Interviewer: The target is a bacterial DUF1643 domain-containing protein: MYDIYSNARNDLWRFTLGKSGSRKLLTVGLNPSTATKEKSDTTVAKVEGVAKRNGFDGFVMLNLYPLRSTDFNALPFDVDAEALSENLNRIEALVADDPTSVVWAAWGESIHARSYFIAAAQELFSRLHKYGTVWQHFGTLTNSGHPRHPSRLDYSWSFSELDTHRYVQTLGT

The starting binder is a nanobody: QLQLVESGGGLVQAGGSMRLSCAASRNVRILIIGWHRQAPGKQRELVAKIRGDEILYADSVKGRFTISRDNTKNTVYLQMNSLKVEDTAVYYCAAVPIGQPLSYWGQGTQVTVSS

Modelled complex:
């Protein structure tokens, strides 16, 4: 089903999931849930739908943290530093190898559920800055100023630029 | 549906100057637009970009390079001064139309700085 797929630890860590194309939409969610190489989920289906409607012939679902869980509240409080480091390295490598300069931030308000989600977002903004990455969100920001998660999106929404400098200030408070 | 065409590259001695141009097929006022470069064996990196009224430079070029925009000609320029051998790269013009998720890239122009 998905020709882009990378994992570790017997699929406990999922780094990438998507479909090849000459123009791929890169999307960063919170953490992987139920989708696998052979199985979709609601979030992945929504991301693919947005990609097709916005001029992309492929997509890559990425996450702030690679540990698979259907309930982010069940994730460990302590970060697995190896998991975080490998995930961030793989996202950076993908951006460096793909000439796209746009990344869709899509993690939602649950970024506050763990400190390592916040740390990952800050680190990605810092690492990807040298590639000229333009961060965007789909639809309006949440009431608390976060990019919306795709699970309940409306396909008629539009992309808007995420002001990462201002957004990081929000994360620090 | 956005075309970007770079010009102005070539060979220059270290310490010299060069100006690159990027002609856009659409109004540059509504673009996040700038320059990236890729040196041999290196990954592509941002050099400079204009986003609305804001200009951003890579640390390695601050004080030596200047990006500017001519809205009447739909052209963005990169003035490169005090060139170093390390500035040798293919330079690409790249843009993202404001409010749209697709990025667009020029074909690149070679800049070679000889010692």
């Amino acid at each position: 089903m998905y020709d882009i797929y990378s994992n570790a630890r017997n699929d406990l860590w999922r780094f990438t999931l998507g479909k090849s194309g000459s123009r791929k939409l890169l999307t960063v969610g919170l953490n992987p849930s139920t989708a696998t190489k052979e199985k979709s989920d609601t979030t992945v289906a929504k991301v693919e739908g947005v990609a097709k409607r916005n001029g992309f012939d492929g997509f890559v679902m990425l996450n702030l943290y690679p540990l698979r869980s259907t309930d982010f509240n069940a994730l460990p409080f302590d970060v697995d530093a190896e998991a975080l480091s490998e995930n961030l390295n793989r996202i950076e490598a993908l951006v460096a190898d793909d000439p796209t300069s746009v990344v869709w931030a899509a993690w939602g308000e649950s970024i506050h559920a763990r400190s390592y989600f916040i740390a990952a977002a800050q680190e990605l903004f810092s690492r990807l800055h040298k590639y000229g990455t333009v961060w965007q969100h789909f639809g309006t920001l949440t009431n608390s100023g976060h990019p919306r998660h795709p699970s309940r999106l409306d396909y008629s929404w539009s992309f808007s630029e995420l002001d990462t400098h201002r957004y990081v200030q929000t994360l620090g408070t | 549906q956005l075309q970007l065409v770079e010009s102005g590259g070539g060979l220059v001695q270290a310490g010299g100057s060069m100006r690159l141009s990027c002609a856009a097929s659409r109004n540059v006022r509504i673009l996040i637009i700038g320059w990236h470069r890729q040196a041999p064996g290196k990954q592509r990196e941002l050099v400079a970009k204009i986003r609305g009224d804001e200009i951003l430079y890579a640390d390695s070029v601050k004080g030596r390079f200047t990006i500017s925009r001519d809205n009447t000609k739909n052209t963005v320029y990169l003035q490169m001064n005090s060139l170093k051998v390390e500035d040798t790269a293919v330079y690409y013009c790249a843009a993202v139309p404001i409010g749209q998720p697709l990025s667009y890239w020029g074909q690149g122009t070679q800049v070679t700085v000889s010692s």

Where do they meet?

Designer: Every structure and outcome here is computed, and none is measured. Numbering runs sequentially along each chain, without an antibody scheme. The binder's CDR3 loop covers the target's nonpolar Phe56, Val102, Val134 and Phe159, with backbone hydrogen bonds to Arg23 and Gln136. CDR1 also reaches Val134, CDR2 meets His129 and Glu161, and the framework lies against Ala96, Pro99 and Lys130 through Gly132.

Interviewer: What happens on changing the binder's serine 103 to glycine?

Designer: This CDR3 serine hydrogen-bonds through its backbone to target Arg23. Predicted affinity stays about level, so the starting design remains the template, the best design so far. The bond survives, suggesting the hydroxyl is dispensable. Binder Lys49 adds a hydrogen bond to target Gly132, and binder Tyr104 settles against Arg23.

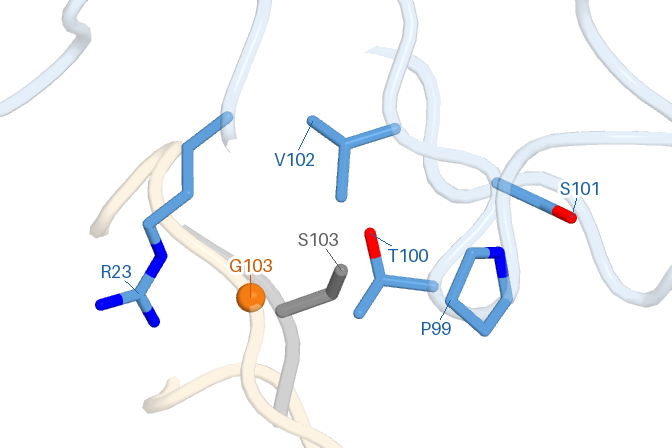
Serine 103 to glycine near target Arg23 and Thr100, with the old side chain gray, the new residue orange and target residues blue. In every panel, a dashed line is a polar contact in that particular model; the text counts only contacts that most of the models share.

Interviewer: And serine 103 to aspartate, at that same Arg23 contact?

Designer: Predicted affinity falls steeply, and the binder has no reliable placement. A nearby arginine does not guarantee a salt bridge, and the carboxylate may be poorly accommodated beside the target's nonpolar Val102.

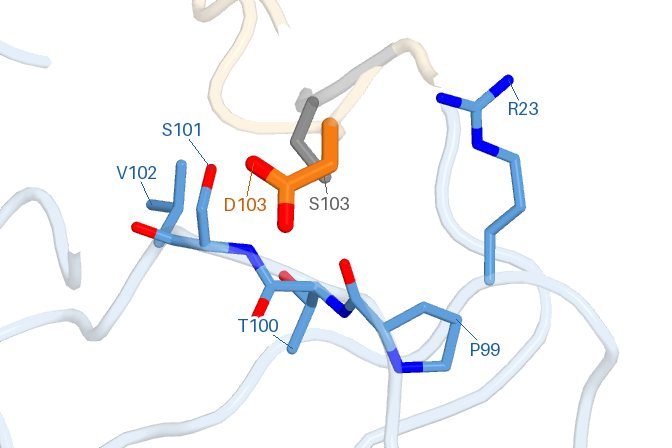
Serine 103 to aspartate, overlaid on the template's pose near target Arg23 and Val102.

Interviewer: What about glycine 99 to leucine, also in CDR3?

Designer: The glycine only grazes target Phe159. The replacement is predicted to weaken binding greatly. No trustworthy arrangement emerges, perhaps because the loop needs glycine's small size or its freedom to adopt unusual backbone angles.

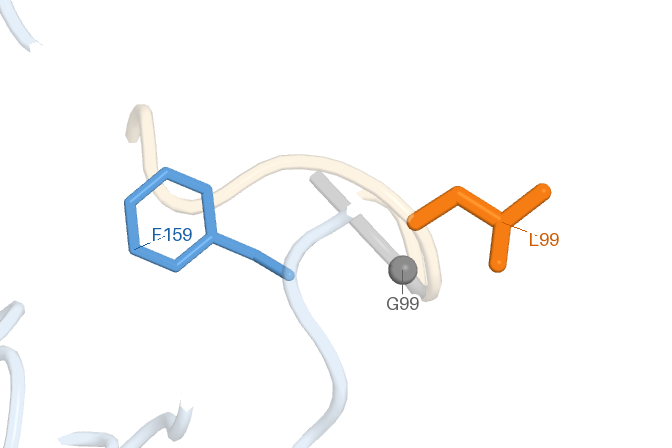
Glycine 99 to leucine beside target Phe159.

Interviewer: How does tyrosine 104 to proline fare?

Designer: This CDR3 tyrosine makes only slight contact with target Arg23. Predicted affinity falls sharply, with no dependable docking. Proline removes both the aromatic ring and a backbone hydrogen-bond donor, either of which might support the loop's base.

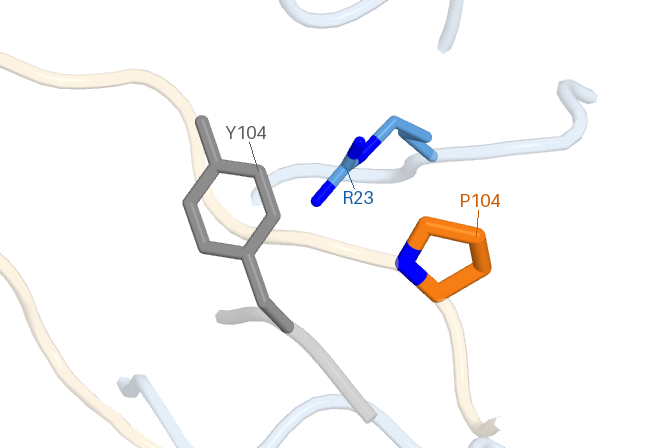
Tyrosine 104 to proline, overlaid on the template's pose beside target Arg23.

Interviewer: In CDR2, what about arginine 51 to histidine?

Designer: The arginine rests against target Glu161 and forms a salt bridge with it. Histidine is predicted to weaken binding. It still touches Glu161 and makes a hydrogen bond, but it is mostly uncharged, so losing the charge pair is the likely cost.

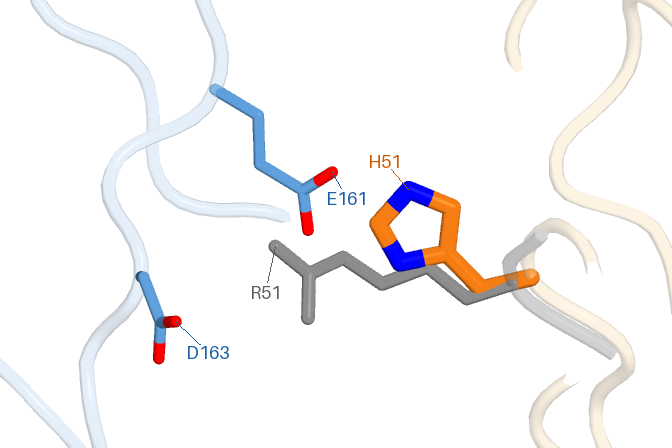
Arginine 51 to histidine near target Glu161 and Asp163.

Interviewer: And tyrosine 104 to aspartate, where the tyrosine brushes target Arg23?

Designer: There is a large fall in predicted affinity, and no convincing complex. Opposite charge does not compensate. Since proline also fares badly, the tyrosine itself may be what matters.

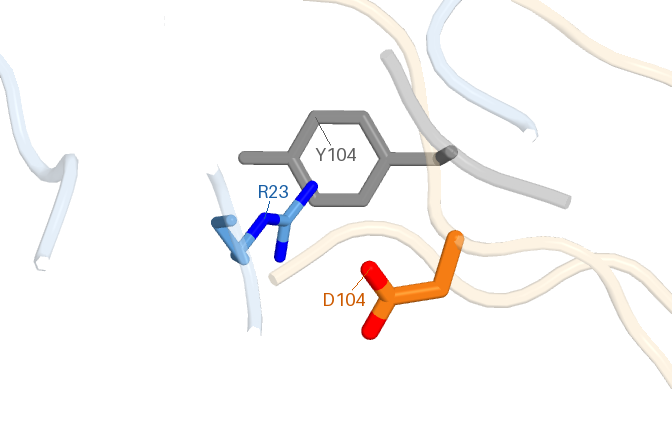
Tyrosine 104 to aspartate, overlaid on the template's pose beside target Arg23.

Interviewer: What does leucine 56 to asparagine do?

Designer: This CDR2 leucine lies against target His129. The replacement is predicted to strengthen binding, and this variant becomes the template. Asn56 has no persistent target contact, so the contacts do not explain the gain. A polar side chain may simply suit a partly exposed position.

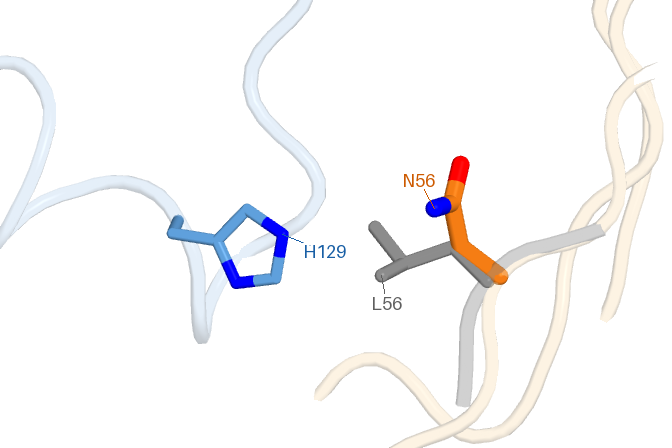
Leucine 56 to asparagine near target His129.

Interviewer: What about proline 101 to leucine?

Designer: This CDR3 proline nestles against target Phe56 and Phe159. Predicted affinity falls far below the template's, and the binder's position becomes uncertain. Proline probably both stiffens the loop and fits compactly against the aromatic rings.

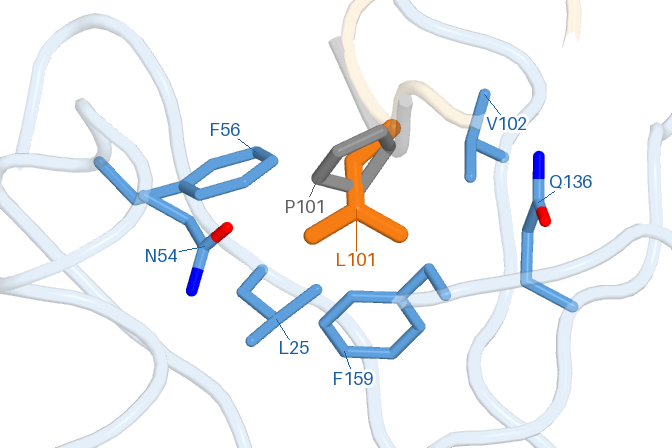
Proline 101 to leucine among target Phe56, Val102 and Phe159.

Interviewer: And serine 103 to tyrosine, where the backbone bonds to target Arg23?

Designer: That is predicted to weaken binding. Tyr103 keeps the bond, touches target Thr100, Val102 and Val134, and hydrogen-bonds to the Gly132 backbone. Target Asp163 gains a salt bridge with binder Arg51 but also sits near the like-charged binder Glu54. Meanwhile, binder Val96, Gln100 and Leu102 lose their respective contacts with target Val102, Gln136 and Gly55. The ring seems to displace its neighbors. Together with glycine and aspartate, this suggests the position prefers something small and neutral.

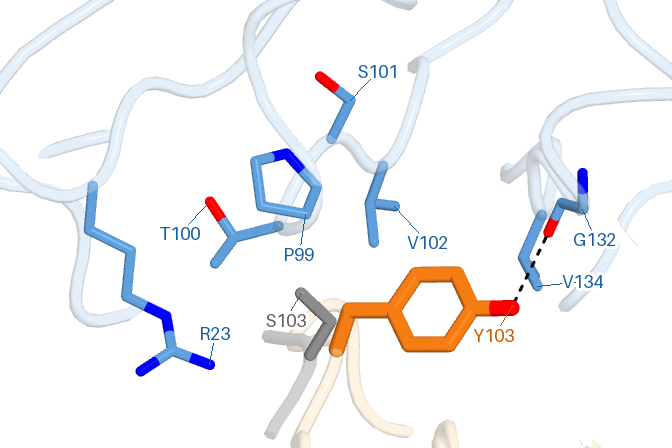
Serine 103 to tyrosine among target Arg23, Thr100, Val102, Gly132 and Val134.

Interviewer: How about glutamine 100 to serine?

Designer: This CDR3 glutamine uses its backbone to hydrogen-bond to target Gln136. Predicted affinity rises, and the template now carries Ser100 alongside Asn56. The bond persists, while binder Leu102 loses contact with target Gly55. Neither accounts for the gain, though a shorter side chain might suit the loop's turn.

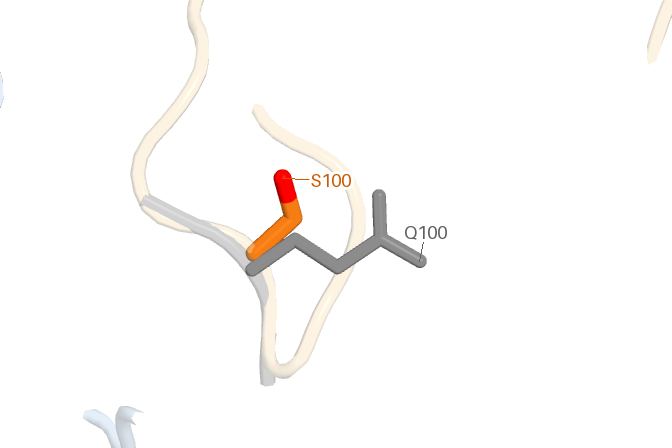
Glutamine 100 to serine, with no target residue close enough to be drawn.

Interviewer: What about tyrosine 104 to lysine, at the light contact with target Arg23?

Designer: Lysine is predicted to weaken binding severely. It still skims Arg23, while binder His36 gains contact with target Gly132 and binder Arg51 pairs with target Asp163. Repulsion from Arg23 cannot explain the proline and aspartate results, so the likelier common cause is losing a ring that supports the binder's own structure.

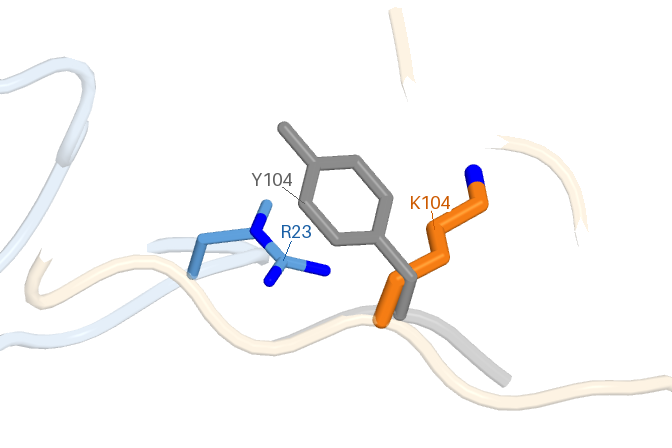
Tyrosine 104 to lysine beside target Arg23.

Interviewer: And glycine 99 to glutamine, where the glycine just reaches target Phe159?

Designer: Predicted affinity falls. Glutamine makes the same marginal contact, and binder Arg51 gains a salt bridge to target Asp163. With both polar and nonpolar side chains disfavored, the loop probably relies on glycine's compactness or flexibility.

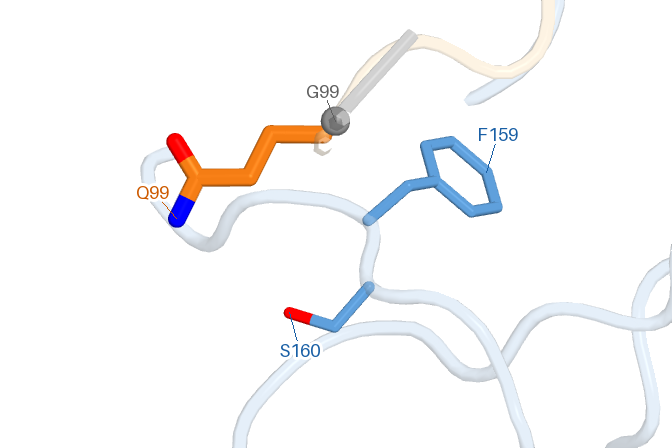
Glycine 99 to glutamine near target Phe159 and Ser160.

Interviewer: What happens with isoleucine 98 to valine?

Designer: This CDR3 isoleucine has no lasting contact with the target. Predicted affinity falls a long way. Valine has none either, but its neighbors shift. Binder Pro101 and Leu102 gain contact with target Asn54 and Gly55 respectively, binder Ser103 bonds to the target's Thr100 backbone, and binder Val96 leaves target Val102. Isoleucine's extra carbon may help brace the loop from within.

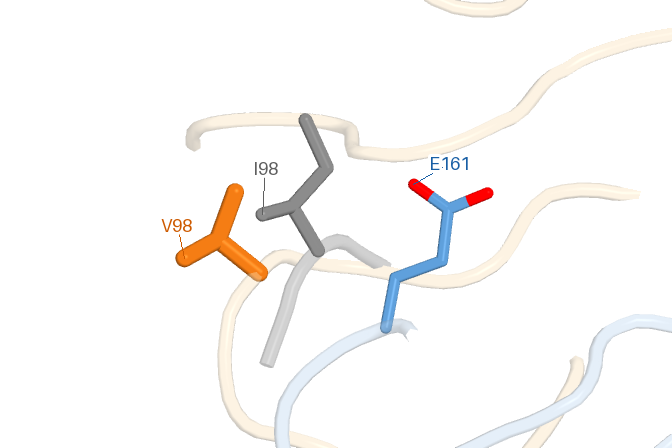
Isoleucine 98 to valine, shown with target Glu161.

Interviewer: In CDR1, what about isoleucine 32 to glutamine?

Designer: In the template, the isoleucine sits against target Val134 and Glu161. The replacement is predicted to weaken binding substantially. Glutamine keeps the Val134 contact and hydrogen-bonds to the target's Gly132 backbone, while binder Leu31 now meets Glu161. However, binder His36 loses its bond to the target's Tyr131 backbone. The new bond probably cannot repay that loss and the cost of placing an amide against a nonpolar surface.

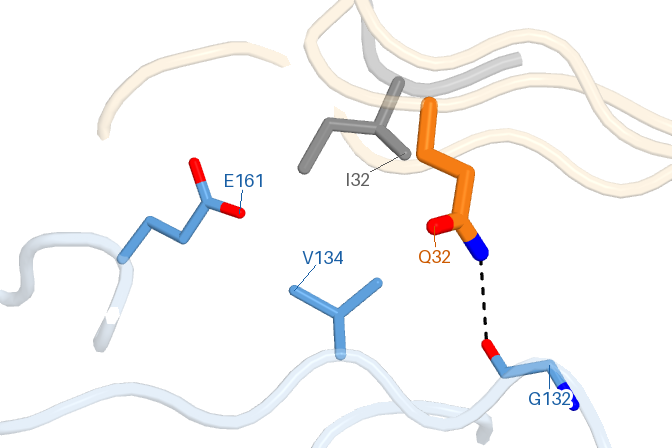
Isoleucine 32 to glutamine near target Gly132, Val134 and Glu161.

Interviewer: And proline 101 to phenylalanine, where the proline meets target Phe56 and Phe159?

Designer: Predicted affinity falls heavily, leaving no credible binding geometry. As with leucine, a larger hydrophobic side chain apparently cannot substitute for proline's shape and backbone constraint.

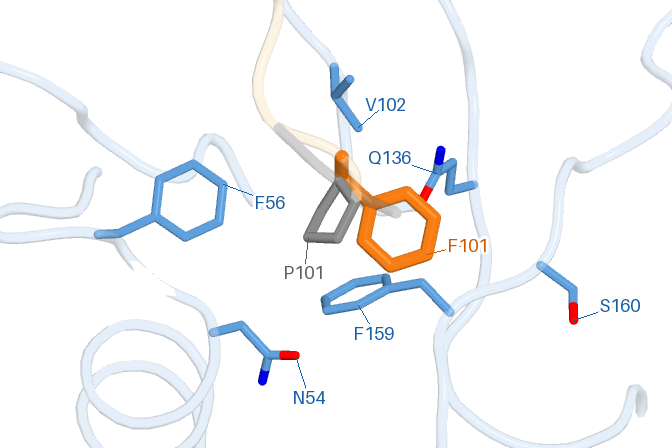
Proline 101 to phenylalanine, overlaid on the template's pose near target Phe56 and Phe159.

Interviewer: Which design comes out best overall?

Designer: The one combining leucine 56 to asparagine with glutamine 100 to serine: QLQLVESGGGLVQAGGSMRLSCAASRNVRILIIGWHRQAPGKQRELVAKIRGDEINYADSVKGRFTISRDNTKNTVYLQMNSLKVEDTAVYYCAAVPIGSPLSYWGQGTQVTVSS

Its predicted affinity rises far above the starting design's, though the modelled interface is only moderately certain.

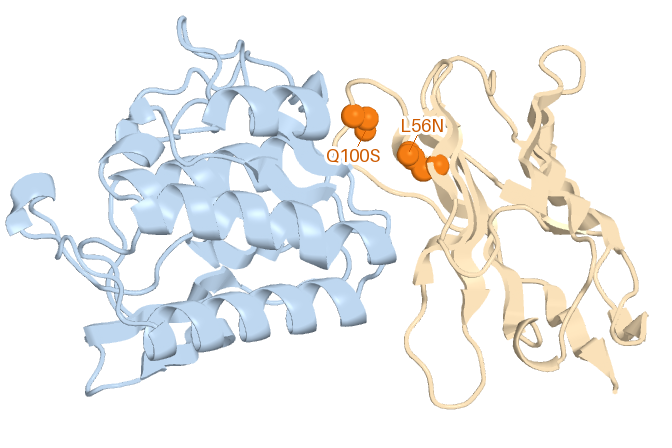
The final complex, with the target pale blue, the binder pale orange and the side chains of Asn56 and Ser100 as orange spheres.

Interviewer: So what does this target want from a binder?

Designer: The predictions favor a closely fitted nonpolar center, with binder Ile32 and Val96 on target Val134, Val96 also on Val102, and binder Pro101 and Leu102 against the target's aromatic patch. Around it, they favor a positive Arg51 opposite target Glu161, and backbone hydrogen bonds from small, neutral residues at binder positions 100 and 103. The framework contributes too, through bonds from His36 and Leu46 to the target's backbone.

Within the binder, they favor asparagine over leucine at 56 and keeping Ile98, Gly99 and Tyr104, which seem to shape CDR3 despite little target contact. They argue against bulk at 99, 101 or 103, a polar residue at 32, and aspartate at 103 or 104, even with the target's Arg23 nearby.